The target is a bacterial PemK-like protein: MKESGQVVLFRFPLTDLAEGKLRPALLINEAPGPYDDWLICMVSSQLHQQIEGFDELIEEGDSDFQKSGLKKTSVVRISRLAVVEGDVLEGRIGRINSNRMQRTQRRLADWIGRSQSGAAESA

The starting minibinder was: MSKFEELAKELEEKFKFEDEEEREELIFQALQTKRLLKRAKKKGGGEDDPIVQFAFAILEKSGGEIFKKMKKVVIEKFKE

The two are predicted to dock like this:
């Protein structure tokens, strides 16, 4: 059963049928509509990709690191989003704690609610 | 070659990616969006399907000029 806050794996396929690399993602929320579709954001071990003050860093010493299922310090890339069908998700490896999920959701919501950077903020 | 492989190749040929992980993420996002559009077309709809519109809005917000161009490529691949 999929739930927000779960850390899941999905395969980066070259095709729908070809095997690819497994990558972690964070389940944000069910997408609107009648299908098992999900909003996810990427999780990466490439720490230089962290946007300071925005992305979440899950470090090996953090209280939710072990239960997250991640194997090393990782970045929750809050702005790197996708809408996916649930059947592309290979499985759940863990979850983050509620405080981290709340921070992630708030930062995503604040960012989504701003004007796009490509538009003038003032006339 | 499947329509998904064609999309991935077209994106790789049309855009210069800054690093390998960014490339893989963008191709993945494009493929997932294409799957949603294909499902909508099977049900008699198209890009006006609410979940397809949601996915397009997410892509536009998530990343700059490359994501905007990727949306156009996805739409073009399914006009036929």
């Amino acid at each position: 059963m999929k739930e927000s806050g779960q850390v899941v794996l999905f395969r980066f396929p070259l095709t729908d049928l070809a095997e690819g690399k497994l990558r972690p993602a964070l389940l944000i929320n069910e997408a609107p509509g009648p299908y098992d579709d999900w909003l996810i954001c990427m999780v990466s071990s490439q720490l230089h990709q962290q946007i300071e003050g925005f992305d979440e860093l899950i470090e090996e010493g953090d209280s939710d690191f072990q239960k997250s299922g991640l194997k090393k310090t990782s970045v929750v890339r809050i702005s790197r989003l996708a809408v996916v069908e649930g059947d592309v998700l290979e499985g759940r490896i863990g979850r983050i704690n509620s405080n981290r999920m709340q921070r992630t959701q708030r930062r995503l919501a604040d960012w989504i609610g701003r004007s796009q950077s490509g538009a003038a903020e003032s006339a | 070659m499947s329509k998904f492989e064609e999309l991935a190749k077209e994106l790789e040929e049309k855009f210069k990616f800054e690093d390998e992980e960014e490339r893989e993420e963008l191709i993945f996002q494009a493929l997932q969006t294409k799957r949603l559009l294909k499902r909508a077309k099977k049900k008699g709809g198209g890009e006006d399907d609410p979940i397809v519109q949601f996915a397009f809005a997410i892509l536009e917000k998530s990343g700059g000029e490359i994501f905007k161009k990727m949306k156009k490529v996805v739409i073009e691949k399914f006009k036929e």

All structures and binding effects described here were predicted by computation, and none was measured in an experiment.

## Trial 1: position 35

The first change put lysine in place of Arg35, in the binder's second helix. The arginine formed salt bridges with target Glu85 and Asp87 and lay against Val88. Predicted affinity was maintained, and the parent sequence, meaning the best design so far, stayed as it was. Lysine lost Val88 but kept both bridges, suggesting that charge mattered more than shape.

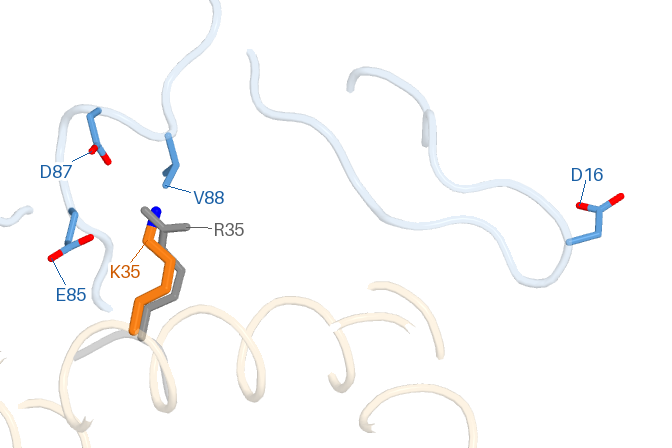
Lysine (orange) in place of Arg35 (gray), with target Glu85, Asp87 and Val88 (blue). In every panel, a dashed line is a polar contact in that particular model; only those that persist from model to model count as bonds in the text.

## Trial 2: position 58

Glutamate went in place of Ile58, a third-helix residue nestled against target Leu39, Leu81 and Val83. This binder was predicted to fall far short of the parent sequence and was dropped. It could not be placed reliably on the target, so its contacts are unknown, but burying a carboxylate among hydrophobic side chains was probably costly.

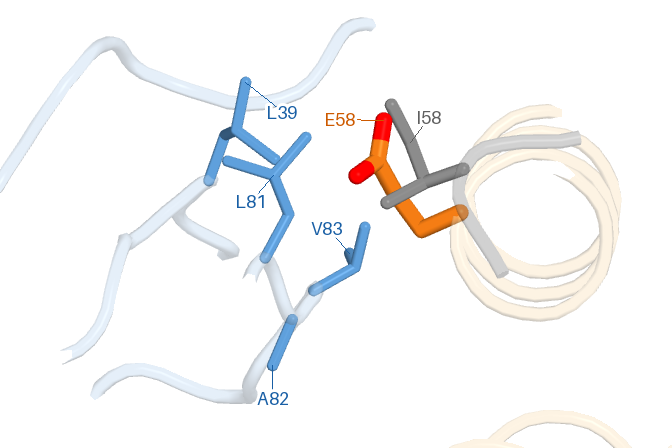
Glutamate in place of Ile58, overlaid on the parent's pose, with target Leu39, Leu81 and Val83.

## Trial 3: position 43

Next came tyrosine in place of Lys43, which rested on target Tyr35 from the second helix. The variant was predicted to bind about as readily as the parent sequence and was not kept. Tyrosine met the same ring, apparently offering no better surface than lysine's aliphatic stem.

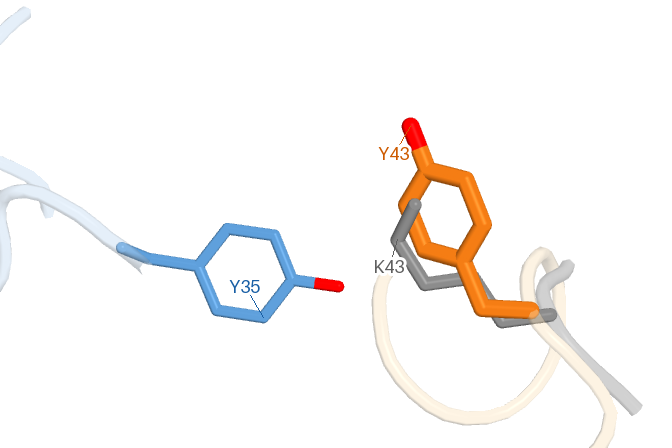
Tyrosine in place of Lys43, beside target Tyr35.

## Trial 4: position 61

Asparagine was tried in place of Lys61, in the third helix. The lysine leaned on target Trp111 and Ile112 and hydrogen-bonded to the backbone of Trp111 and Arg114. The change rendered the binder much less potent in the prediction and was discarded. Asparagine retained only Ile112, probably because it was too short to reach the rest. New contacts elsewhere did not make up the difference.

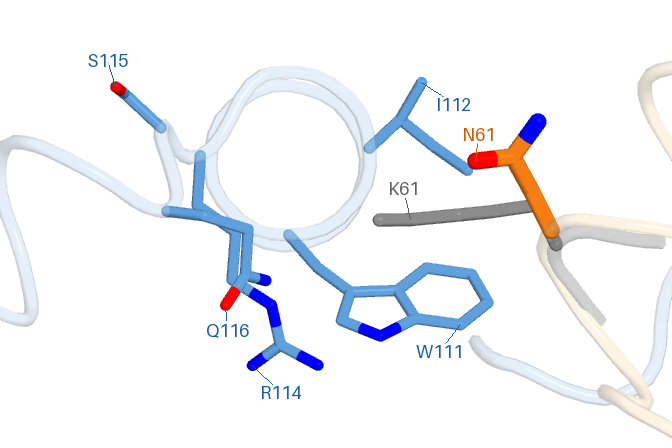
Asparagine in place of Lys61, with target Trp111, Ile112 and Arg114.

## Trial 5: position 39

This trial put tyrosine in place of Arg39, a second-helix residue that lay against target Tyr35 and formed salt bridges with Asp37 and Glu85. In the modelled complex this was a strongly affinity-reducing change, and it was dropped. Tyrosine kept the Tyr35 contact but neither bridge, while binder Arg35 traded target Asp87 for Asp37. The acidic patch seemed to need more than one positive side chain.

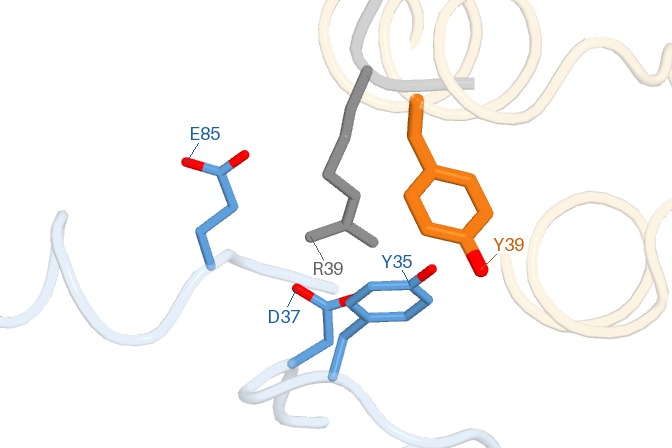
Tyrosine in place of Arg39, with target Tyr35, Asp37 and Glu85.

## Trial 6: position 51

Serine went in place of Ile51, a third-helix residue that only grazed target Ala31, Pro32, Asp37 and Val83. Predicted binding went up, and this became the parent sequence. Serine settled against target Tyr35, and binder Glu25 gained a salt bridge to target Arg23, although binder Ile58 and Lys61 lost some contact. A small polar residue may have suited the edge of the acidic patch and let the helices seat differently.

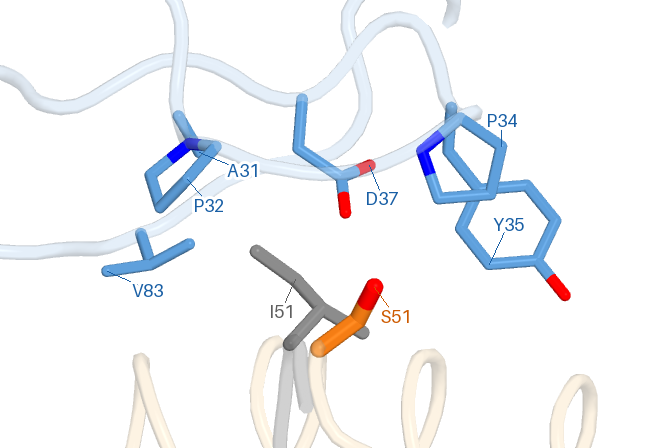
Serine in place of Ile51, with target Ala31, Pro32, Tyr35, Asp37 and Val83.

## Trial 7: position 35

Tryptophan was put in place of Arg35, which paired with target Glu85 and Asp87 and touched Val88. The variant's computed affinity decreased, so arginine stayed. The indole lay on Glu85 with neither salt bridge. Since lysine had been tolerated, lost charge was the likeliest cause, though bulk may have contributed.

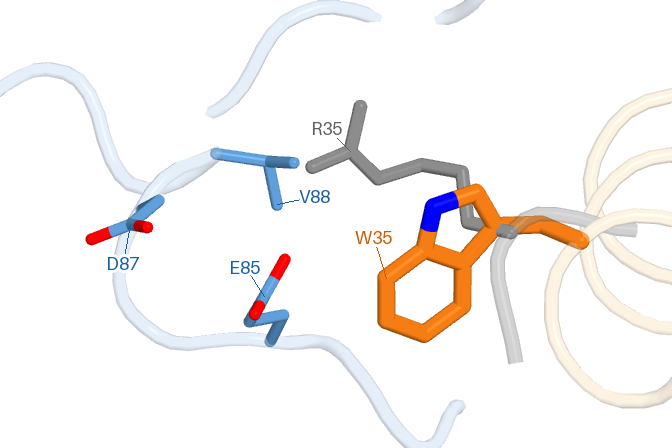
Tryptophan in place of Arg35, with target Glu85, Asp87 and Val88.

## Trial 8: position 39

Histidine went in place of Arg39, the partner of target Tyr35, Asp37 and Glu85. The binder bearing it was predicted to underperform the parent sequence by a wide margin and was set aside. Histidine touched only Tyr35, and binder Arg35 again switched from target Asp87 to Asp37. Being shorter and mostly uncharged at neutral pH, histidine presumably could not satisfy the acids.

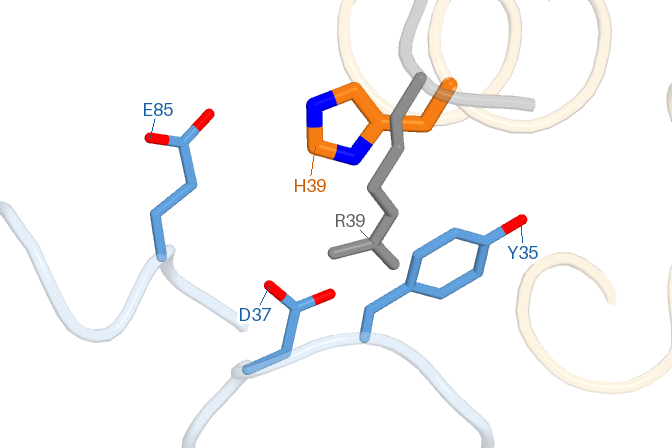
Histidine in place of Arg39, with target Tyr35, Asp37 and Glu85.

## Trial 9: position 39

Asparagine was then tried in place of Arg39, facing the same target tyrosine and pair of acids. This variant was expected to bind far less readily than the parent sequence, which was retained. Asparagine made no salt bridges and scarcely reached target Tyr35. Aromatic and small polar replacements had now fared alike, pointing to a need for positive charge on a long side chain.

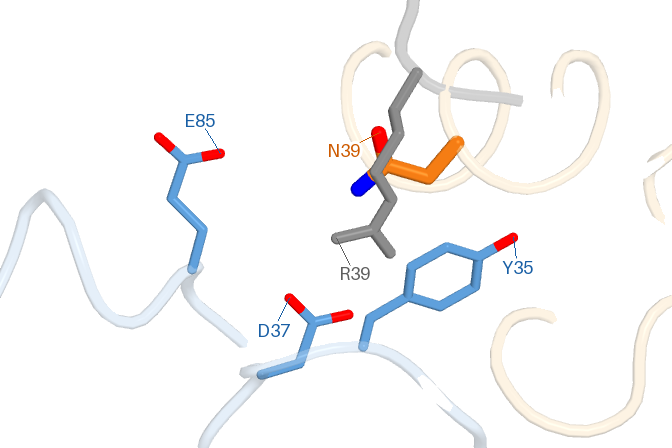
Asparagine in place of Arg39, with target Tyr35, Asp37 and Glu85.

## Trial 10: position 34

Leucine went in place of Lys34, a second-helix residue with no consistent target contact. The change made the binder more potent in the prediction, and it joined Ser51 in the parent sequence. Leucine made no steady contact either, and the only gain was packing between binder Glu25 and target Arg23. The contacts did not explain the result, though leucine might have stabilized the binder's own fold.

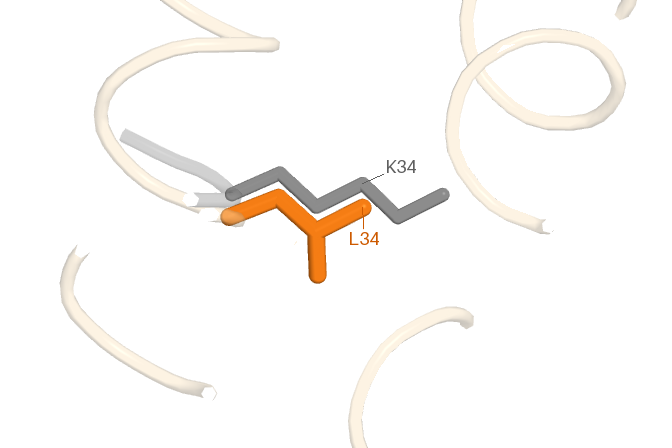
Leucine in place of Lys34, with no target residue near enough to show.

## Trial 11: position 27

Valine was put in place of Ile27, which touched target Pro13 from the second helix. In the modelled complex the change was affinity-neutral, and it was not adopted. Valine still reached the proline, so isoleucine's extra carbon appeared dispensable, despite some lost packing elsewhere.

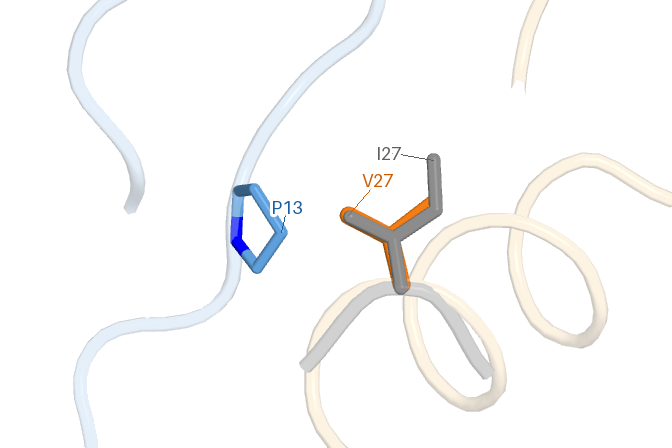
Valine in place of Ile27, beside target Pro13.

## Trial 12: position 59

Histidine went in place of Leu59, a third-helix residue that only brushed target Leu81, Ala82 and Val83. Computed binding rose, and the change was carried forward with Ser51 and Leu34. Histidine sat against Ala82 and hydrogen-bonded to the backbone of Val83. Even a strand of hydrophobic residues can expose polar backbone groups, and giving one a partner probably supplied the gain.

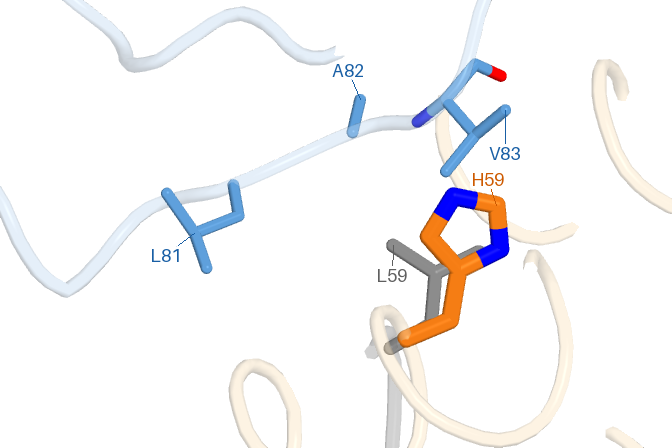
Histidine in place of Leu59, with target Leu81, Ala82 and Val83.

## Trial 13: position 55

Leucine was tried in place of Ala55, which met target Val83 from the third helix. Predicted affinity held steady, and alanine stayed. Leucine touched the same valine and nothing new, suggesting there was room for a larger side chain but little more surface to bury.

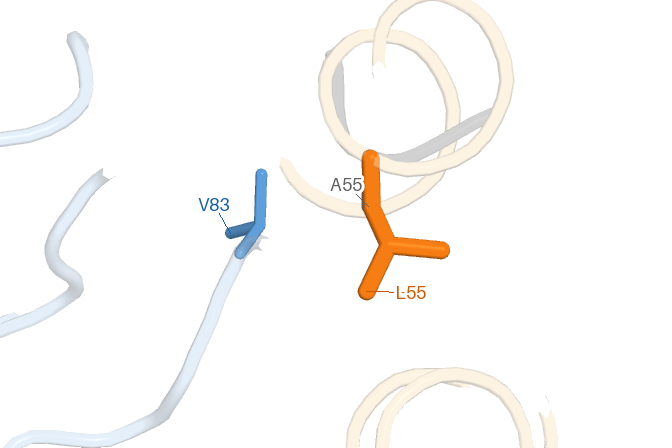
Leucine in place of Ala55, beside target Val83.

## Trial 14: position 54

Tryptophan went in place of Phe54, whose ring covered target Ala31, Pro32 and Val83 from the third helix. This binder was predicted to perform like the parent sequence and was not taken further. Tryptophan kept those contacts and added target Leu39, but phenylalanine apparently covered the patch well enough already.

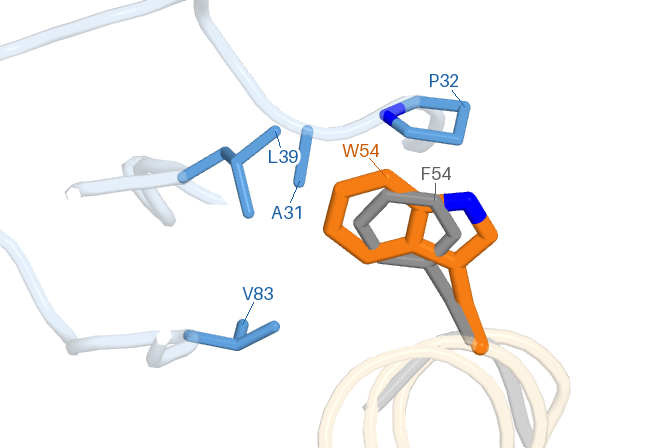
Tryptophan in place of Phe54, with target Ala31, Pro32, Leu39 and Val83.

## Trial 15: position 59

Phenylalanine was put in place of His59, which touched target Ala82 and bonded to the Val83 backbone. The variant was modelled as binding far less readily than the parent sequence, so histidine remained. Phenylalanine preserved the packing but could not form the hydrogen bond. With leucine also ranking below histidine, that bond looked more important than hydrophobic bulk or a ring alone.

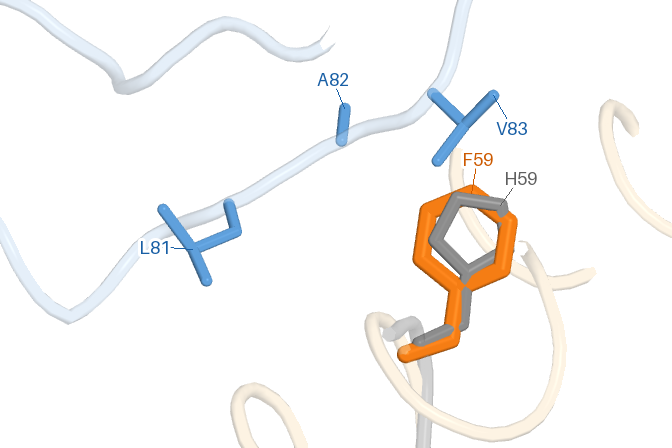
Phenylalanine in place of His59, with target Leu81, Ala82 and Val83.

## Trial 16: position 21

Aspartate went in place of Glu21, in the second helix. The glutamate formed a salt bridge with target Arg23, hydrogen-bonded to Ser44 and touched Gln46. The change left predicted potency about equal and was not kept. Aspartate bonded instead to target Gln46 and Gln49, while binder Asp19 lost its bond to Gln49. This polar region seemed to offer interchangeable partners.

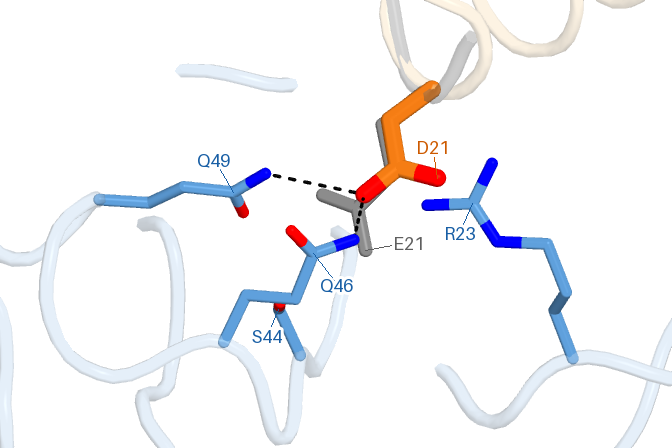
Aspartate in place of Glu21, with target Arg23, Ser44, Gln46 and Gln49.

## Trial 17: position 32

Methionine was tried in place of Gln32, a second-helix residue resting on target Val84. The computed effect on affinity was neutral, and glutamine stayed. Methionine kept Val84, and both it and binder Phe28 reached target Val88. As at position 54, extending an existing hydrophobic contact appeared to add little.

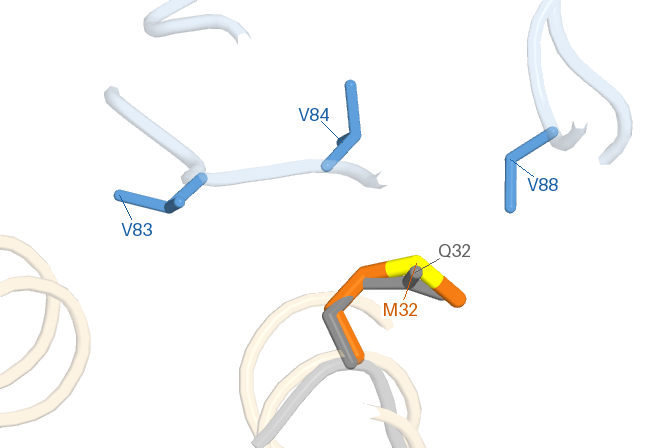
Methionine in place of Gln32, with target Val83, Val84 and Val88.

## What the predictions favor

The best design had leucine in place of Lys34, serine in place of Ile51 and histidine in place of Leu59, and was predicted to bind far better than the start: MSKFEELAKELEEKFKFEDEEEREELIFQALQTLRLLKRAKKKGGGEDDPSVQFAFAIHEKSGGEIFKKMKKVVIEKFKE

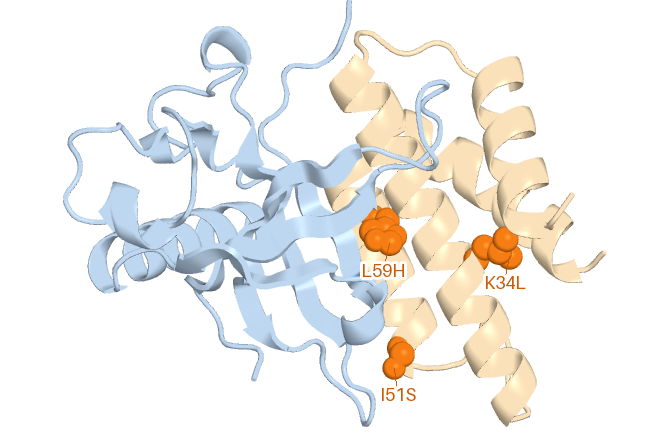
The final complex, with the target pale blue, the binder pale orange and the side chains that differ from the start as orange spheres.

The predictions favored two binder helices laid across the target's strands, with a hydrophobic center. Binder Phe28 covered target Phe10, Phe12 and Val84, though it was never varied, while binder Phe54, Ala55 and Ile58 gathered around target Val83. Position 58 is best kept hydrophobic, given the large penalty for glutamate. Larger or more hydrophobic residues at 32, 54 and 55 were tolerated without benefit.

Around that center, charge and reach appeared to matter most. The target's Asp37, Glu85 and Asp87 favored arginine at binder position 39 and arginine or lysine at 35, and every uncharged replacement tried lowered predicted binding. The target's backbone favored histidine at binder position 59 over leucine or phenylalanine, and a long lysine at 61 over asparagine. Binder Glu21, Glu24 and Glu25 faced the basic patch around target Arg23, with either acid serving at 21.

At the margins, the predictions preferred a small polar serine at binder position 51 and, for less clear reasons, leucine at 34, while the changes tried at 27 and 43 made little difference. The things to avoid were adding charge to the hydrophobic center, removing positive charge opposite the acidic patch, and giving up the side chains that reached the target's backbone.